A nanobody on a ribbon-helix-helix protein

The surface this nanobody covers takes in a short strand, the loop that follows it and part of the helical body of its target, a ribbon-helix-helix domain-containing protein from Candidatus Paracaedibacteraceae. Every structure here comes from a model, and every effect on binding is predicted from those structures, with nothing measured.

Target: MSGIVKKSVDLFGHQTSVSMEKEFWAALDIIAKKDKKSIRQIILDVDTKRLQEGSVYNLSGSLRVHILEYILSECGPDEKNWNSFEKKYDTIF

Starting nanobody: QVQLQESGGGLVQTGGSLRLSCKASGRSVSDYNLAWSRQAPGKQREFVASIMASEDTTYYSGSVKGRFTVSRDNAKETVYLQMNDLKPEDSAVYYCAADSPTDYDDLSGDQTYWGRGTQVTVSS

Backbone model:
Amino acid sequence: MSGIVKKSVDLFGHQTSVSMEKEFWAALDIIAKKDKKSIRQIILDVDTKRLQEGSVYNLSGSLRVHILEYILSECGPDEKNWNSFEKKYDTIF
Amino acid sequence: QVQLQESGGGLVQTGGSLRLSCKASGRSVSDYNLAWSRQAPGKQREFVASIMASEDTTYYSGSVKGRFTVSRDNAKETVYLQMNDLKPEDSAVYYCAADSPTDYDDLSGDQTYWGRGTQVTVSS
């Protein structure tokens, strides 16, 4: 079964949509809880930055890149950090 | 729980300036991500600017970037929107909004607190 999920998002009156694989939605939920930010705030942050910087990616693509960069920064070269994230990710799925 | 009241709207000529204020009560503004949105007649509400609870990071829509500045004064429980170089297309009712960082799964904005709005009219 395809894991692509499209969700409608309200960014303070601006309606948009995000299409990401279910795994990316799960990762975003973890990031939101860890950083004490709502998913809408993370999406707003990414959307405003991509428009300000003239990114060639659409919002969904920019979010996937953001999630990847977040995970890489959390793992670093320390093998322990990477294994801890994998276990947390697996417990959600 | 937080109540928001906007003020400072009015009539201004093209090229002019206005400063909007949003006074908060019930909770500290420092606990919220705060935003300004606007709605012109017959149009949907649109995002204008925001200031984050952490680190005071600011974001602006492309249509206002470079002309508008959002700021926060926690001692006065107030958020400001400084609007410079105003244009007729900036005419709208401006709304202040407060969003809790801990409502992490609210995609629809149902938990967002809104003020009543203040009218800004820019004459050509």

Numbering runs sequentially along each chain, without an antibody scheme. Each round makes substitutions in the reference, the best nanobody so far, and is compared with it. The starting design is the first reference.

Problem: What does A35K, in CDR1, do?

Solution: The variant comes out behind in the prediction. The binder's Ala35 lies against the target's Phe12, and with lysine there the model finds no reliable pose. A long, charged side chain probably fits poorly where a methyl group meets an aromatic ring.

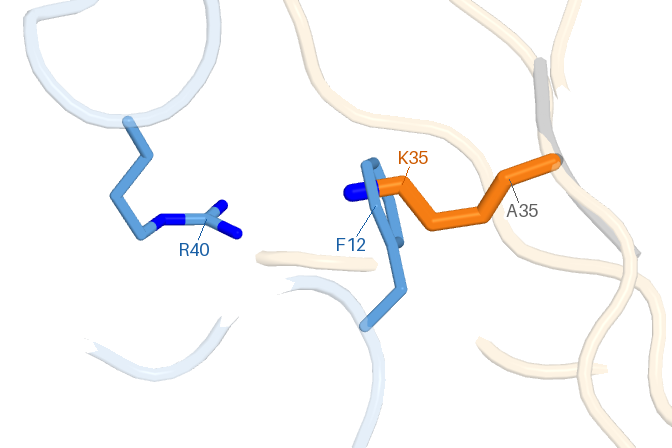
A35K laid onto the earlier pose near Phe12 and Arg40, with the old side chain gray, the new one orange and target residues blue. Throughout, dashed lines are the polar contacts of just the one model drawn; the text goes by what most predictions agree on, which may be fewer bonds.

Problem: How does N33H in CDR1 fare together with T112A in CDR3?

Solution: By the model, this pair is less likely to bind, and its placement is uncertain. Asn33 only grazes the target's Gln41, while Thr112 rests against target Phe12 and hydrogen-bonds to Arg40. Alanine lacks the hydroxyl and offers less surface, a plausible cost, though the larger histidine could also matter.

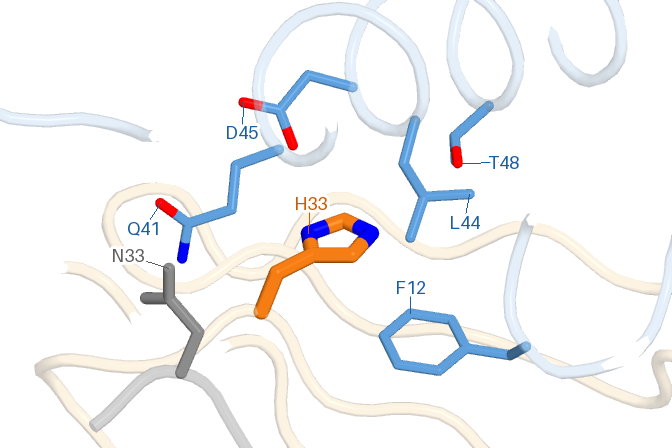
N33H with target Phe12, Gln41, Leu44, Asp45 and Thr48.

Problem: What follows from D106F and S108T, both in CDR3?

Solution: The prediction puts them behind, without a settled pose. Asp106 forms a salt bridge and a backbone hydrogen bond with the target's Arg40, whereas Ser108 just brushes target Asp10 and Arg40. Phenylalanine removes the charge and threonine adds a branch, and either could be responsible.

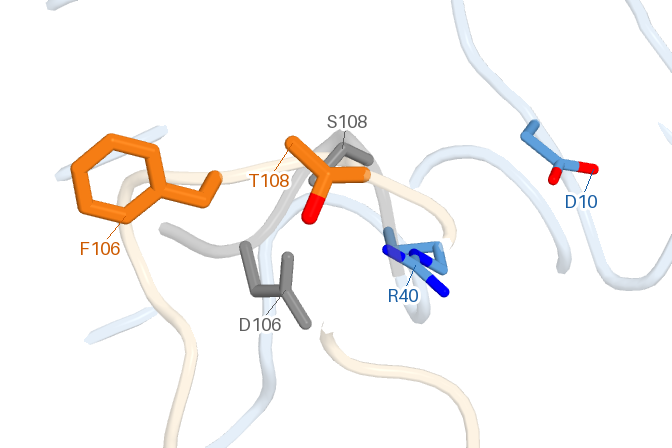
D106F and S108T beside target Asp10 and Arg40.

Problem: And L107F with G109A, further along that loop?

Solution: Binding becomes less likely in the model, which cannot place the variant with confidence. Leu107 nestles against the target's Lys7 and Ile39 and pairs its backbone with Asp10. Gly109 hardly reaches the target. A rigid ring may crowd the leucine's site, or losing glycine may restrict the loop.

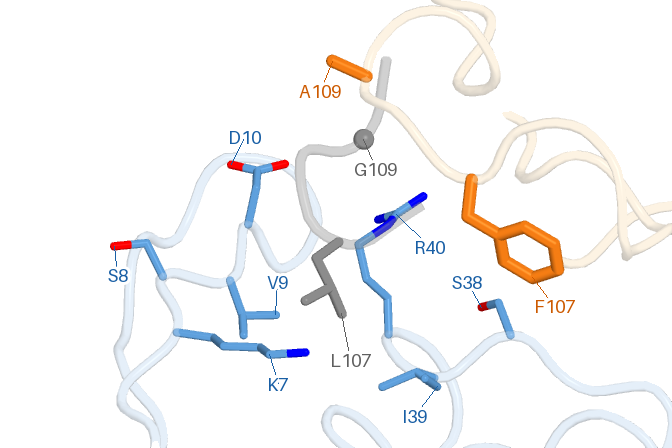
L107F and G109A laid onto the earlier pose, near target Lys7, Asp10, Ile39 and Arg40.

Problem: What about E55D, in CDR2?

Solution: It comes out about level in the prediction. Neither glutamate nor the shorter aspartate keeps a lasting contact with the target here, and the charge is the same. The reference stays.

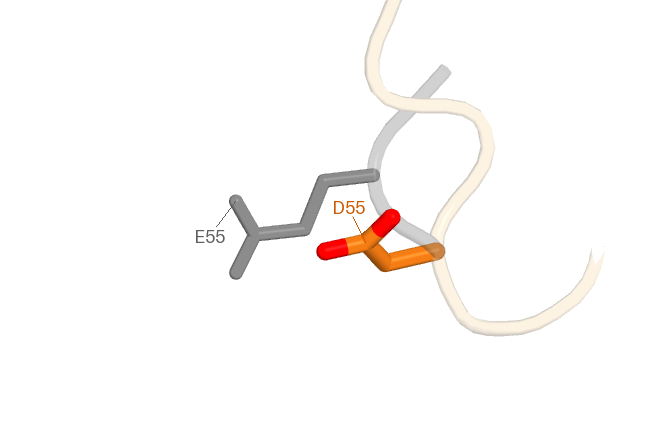
E55D, with no target residue close enough to draw.

Problem: What happens when Y59A in CDR2 joins L107K in CDR3?

Solution: The variant is about as likely to bind, by the model, and is not kept. The pose shifts: position 59 trades the target's Asp45 for Thr48, and Lys107 holds none of the leucine's contacts. The binder's Arg45 and Phe47 let go of the target, while its Met52 reaches target Leu44 and Thr48 and its Asp110 meets Arg40. These gains may offset the losses.

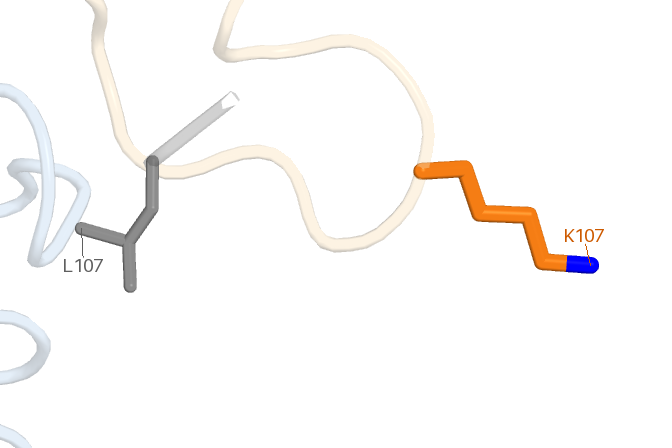
L107K with the old binder laid onto the new pose, and no target residue near enough to draw.

Problem: How do S28T in CDR1 and P101F in CDR3 compare?

Solution: They roughly tie with the reference in the prediction. Position 28 stays clear of the target. Pro101 hydrogen-bonds through its backbone to target Ser38, and Phe101 keeps a bond there while spreading over Phe12, Arg40 and Gln41. However, the binder loses contacts with target Gly13 and Leu44 and the bond from Thr112 to Arg40, and its Asp105 nears the like-charged target Asp29. The changes seem to cancel, and the reference stands.

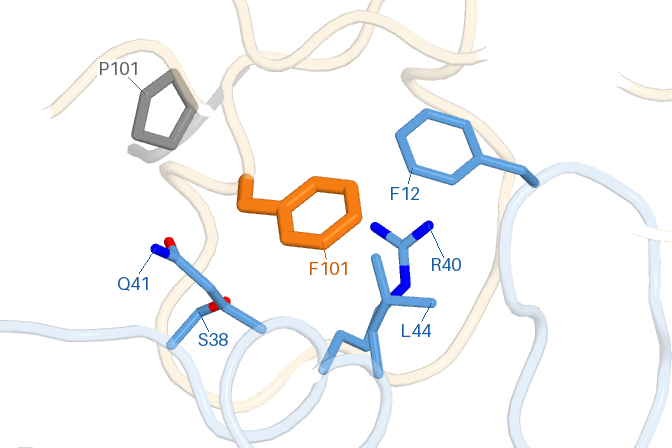
P101F among target Phe12, Ser38, Arg40 and Gln41, with the old binder laid onto the new pose.

Problem: What if L107K is paired with Y104F?

Solution: This variant falls behind in the prediction, with no dependable pose. Tyr104 leans on the target's Lys33, hydrogen-bonds to it and pairs its backbone with Ile39. Phenylalanine drops the hydroxyl, and lysine brings charge to Leu107's largely nonpolar site. Since L107K was tolerated alongside Y59A, its partner seems to matter.

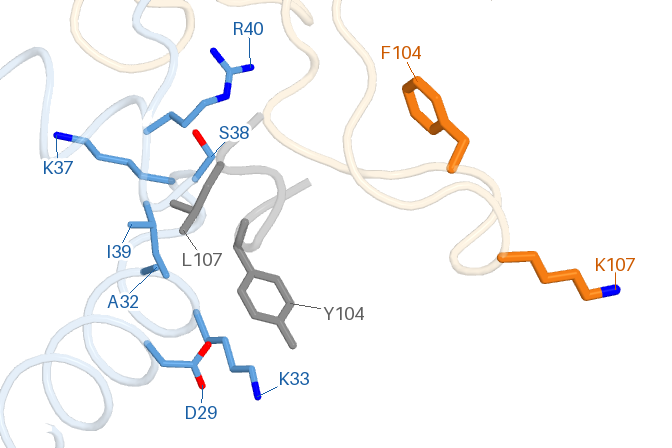
Y104F and L107K laid onto the earlier pose, near target Lys33, Ile39 and Arg40.

Problem: Where do Y59H and L107E leave the design?

Solution: They leave it less likely to bind, by the model, and without a clear placement. Histidine shrinks the ring that meets the target's Asp45. Glutamate puts a carboxylate where leucine touches target Ile39, which may be costly, but the two effects cannot be separated.

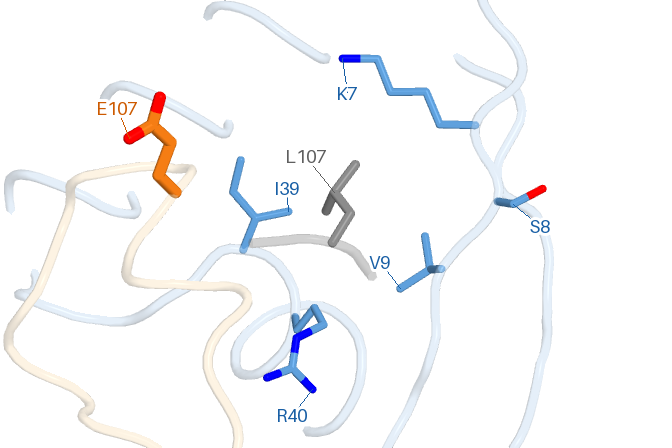
L107E laid onto the earlier pose, near target Lys7, Val9, Ile39 and Arg40.

Problem: What is the effect of S100V with D106E, both in CDR3?

Solution: The pair comes out behind in the prediction, and the pose is unresolved. Ser100 has no stable target contact, so valine might act through loop shape. Glutamate retains the charge that Asp106 offers target Arg40, but carries it further out. The contacts do not identify the cause.

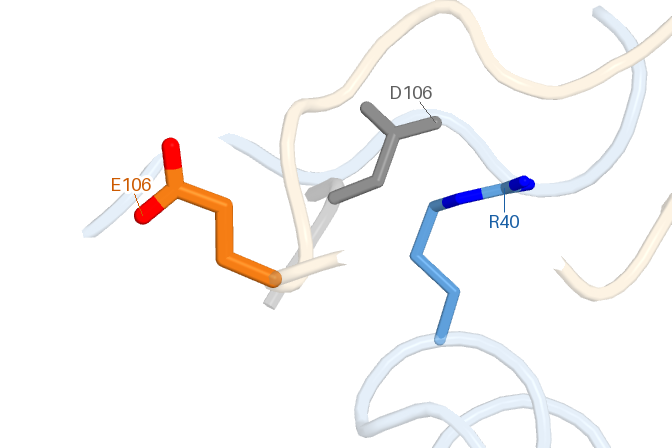
D106E laid onto the earlier pose beside target Arg40.

Problem: What comes of D103S with D106Y, in the same loop?

Solution: Predicted binding is about unchanged, so the reference remains. Position 103 only skims the target before and after. Tyr106 gives up the salt bridge and backbone bond to target Arg40, while the binder's Ser108 gains a backbone bond to that arginine. The salt bridge from 106 therefore looks dispensable, at least in this combination.

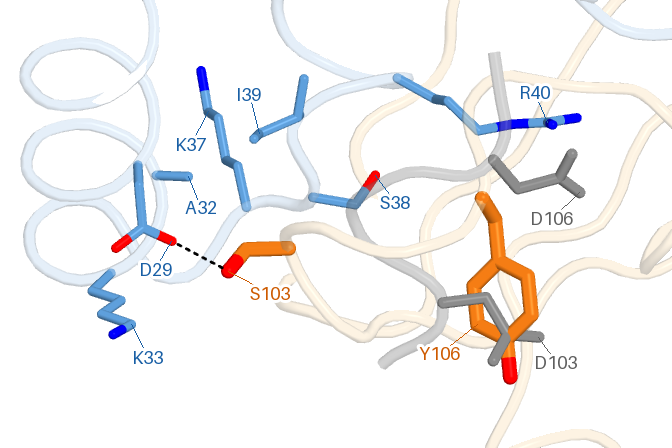
D103S and D106Y near target Ser38, Ile39 and Arg40, with the old binder laid onto the new pose.

Problem: How does CDR3 respond to A97W with D103Y?

Solution: The model rates the variant less likely to bind and gives no trustworthy pose. Ala97 sits against the target's Phe12, while Asp103 scarcely touches target Ser38. Tryptophan probably overfills the space beside the phenylalanine, although the tyrosine may contribute.

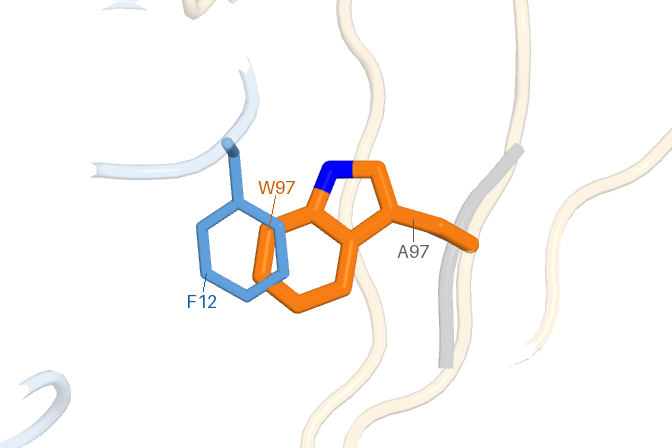
A97W laid onto the earlier pose beside target Phe12.

Problem: What about D99N with S108T, again in CDR3?

Solution: These trail the reference in the prediction, with the pose in doubt. Asp99 touches target Phe12 and forms a salt bridge with Arg40, which neutral asparagine cannot do. That may explain the result, but S108T also appeared in an earlier losing pair and has not been tried alone.

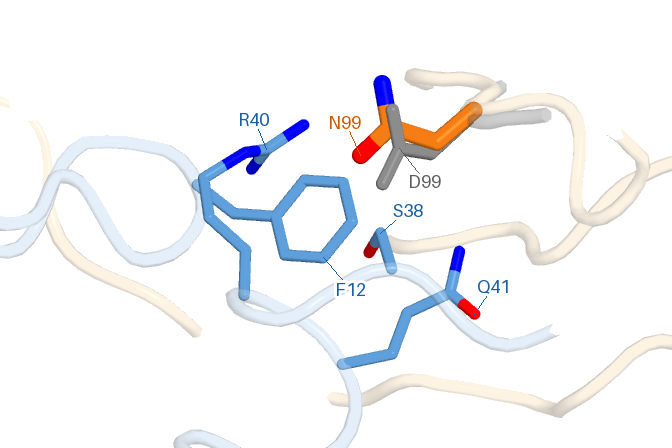
D99N laid onto the earlier pose, near target Phe12, Ser38, Arg40 and Gln41.

Problem: What do the CDR3 substitutions D99E and T112I do?

Solution: They come out far ahead in the prediction and form the new reference. Glu99 keeps the Phe12 contact and the Arg40 salt bridge, and also lies along that arginine and hydrogen-bonds to target Ser38. Ile112 exchanges threonine's hydrogen bond for packing against target Asp10 and Arg40, while still touching Phe12. The binder's Leu107 and Ser108 gain backbone bonds to Arg40, though Ala97 slips from Phe12 and Leu107 from Lys7. Enclosing the arginine more fully is a likely reason, with the credit belonging to the pair.

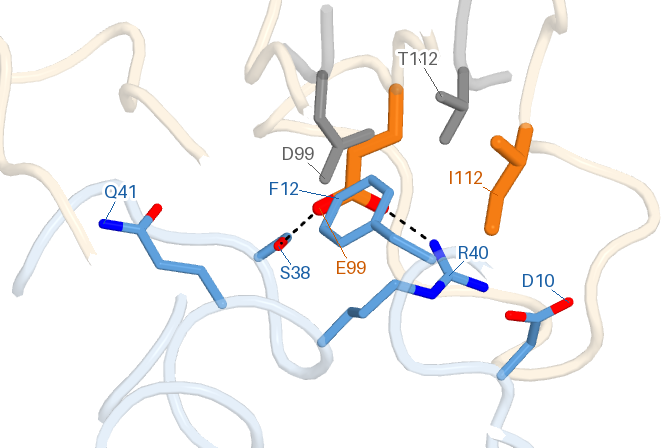
D99E and T112I with target Asp10, Phe12, Ser38 and Arg40.

Problem: How does D105H, in CDR3, fare by itself?

Solution: It is more likely to bind, by the model, and is carried forward. Asp105 has no persistent target contact, whereas His105 makes a backbone hydrogen bond to the target's Lys7, and the binder's Tyr104 settles against target Asp29. Removing a negative charge near that aspartate may help the loop approach.

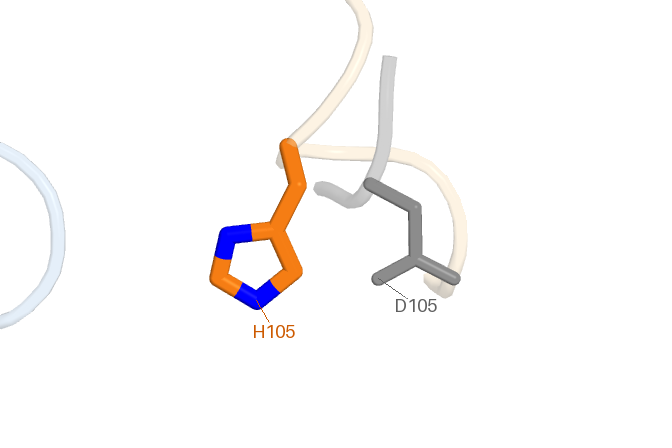
D105H, with no target residue within drawing range.

Problem: What follows from E55I in CDR2 with D106S in CDR3?

Solution: The variant comes out behind in the prediction. In the current reference, Glu55 rests against the target's Lys36 and forms a salt bridge with it. Isoleucine loses both interactions, and the binder's Tyr59 leaves target Lys37. Position 106 now only grazes Arg40 with either residue, so the lost charge pair at 55 is the likelier, though unproven, cause.

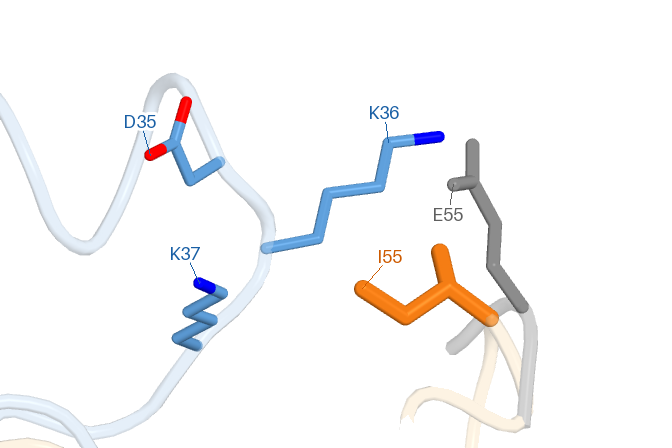
E55I near target Asp35, Lys36 and Lys37, with the old binder laid onto the new pose.

Problem: What happens with E99D and H105Y, both in CDR3?

Solution: The model makes this design far less likely to bind. Asp99 retains the salt bridge to target Arg40 but loses the hydrogen bond to Ser38, and Tyr105 loses histidine's backbone bond to target Lys7. CDR2 also sheds contacts with target Lys37 and Gln41. Charge alone appears insufficient and reach at 99 may matter, though the tyrosine could share the blame.

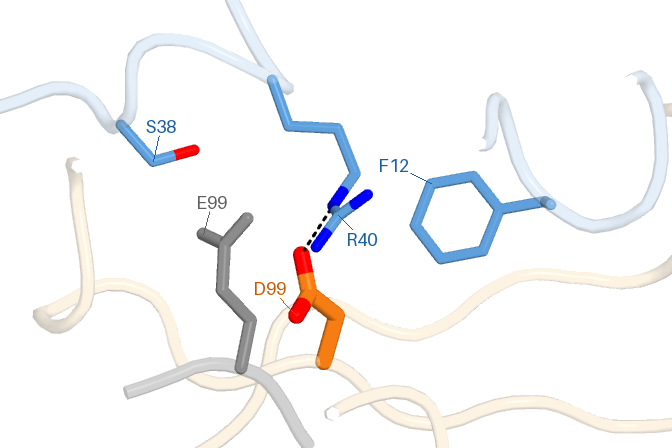
E99D with target Phe12, Ser38 and Arg40.

Problem: What is the result of Y59S in CDR2 with Y104A in CDR3?

Solution: The pair moves ahead in the prediction and becomes the reference. Ser59 keeps the tyrosine's contact with target Gln41 but releases Lys37, while Ala104 leaves target Asp29 and only brushes Ile39. Neighbours step in: the binder's Thr57 meets Lys37, Ser54 meets Lys36, and His105 hydrogen-bonds to Asp29. Removing the rings may let both loops sit closer, though neither substitution is tested alone.

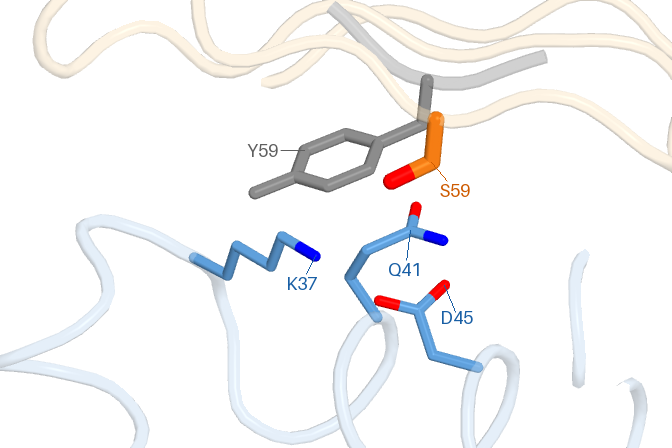
Y59S with target Lys37, Gln41 and Asp45.

Problem: What does M52L, in CDR2, do?

Solution: It lands behind in the prediction. Leucine touches the target's Lys37 and Gln41 just as methionine does, but the binder's Glu55, Thr57 and Ser59 lose their packing against target Lys36, Lys37 and Gln41, despite new hydrogen bonds elsewhere. The flexible, unbranched methionine probably lets its neighbours fit better.

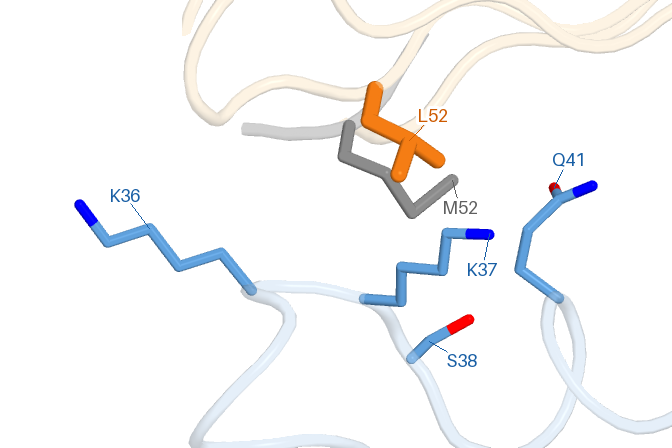
M52L with target Lys36, Lys37, Ser38 and Gln41.

The best design overall carries Y59S, D99E, Y104A, D105H and T112I. It comes out far ahead of the start in the prediction, with a confidently modelled interface.

Final nanobody: QVQLQESGGGLVQTGGSLRLSCKASGRSVSDYNLAWSRQAPGKQREFVASIMASEDTTSYSGSVKGRFTVSRDNAKETVYLQMNDLKPEDSAVYYCAAESPTDAHDLSGDQIYWGRGTQVTVSS

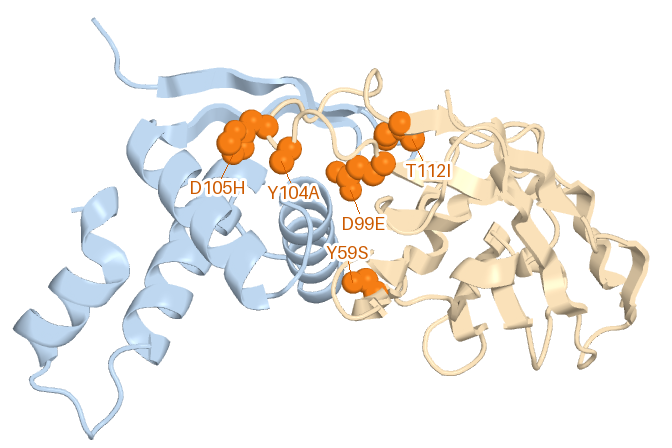
The final complex, with the target pale blue, the binder pale orange and side chains that differ from the start as orange spheres.

The predictions favor a binder that surrounds the target's Phe12 and Arg40. Around Phe12, that means small alanines at binder positions 35 and 97, aromatic Phe47 and Trp114, and Ser37 bonding to the target backbone. For Arg40, they favor glutamate at 99, which also reaches Ser38, together with isoleucine at 112 and backbone bonds from 107 and 108. Leucine at 107 suits the target's Val9, Trp25 and Ile39, and histidine at 105 serves Lys7 and Asp29.

Along target Lys36, Lys37 and Gln41, the model prefers methionine at binder position 52 and probably an acid at 55, with small residues at 59 and 104 favored as a pair. Avoid lysine at 35, leucine at 52 and aspartate at 105. On the weaker evidence of paired substitutions, also avoid bulk at 97, a shorter or neutral side chain at 99, and a ring or charge at 107.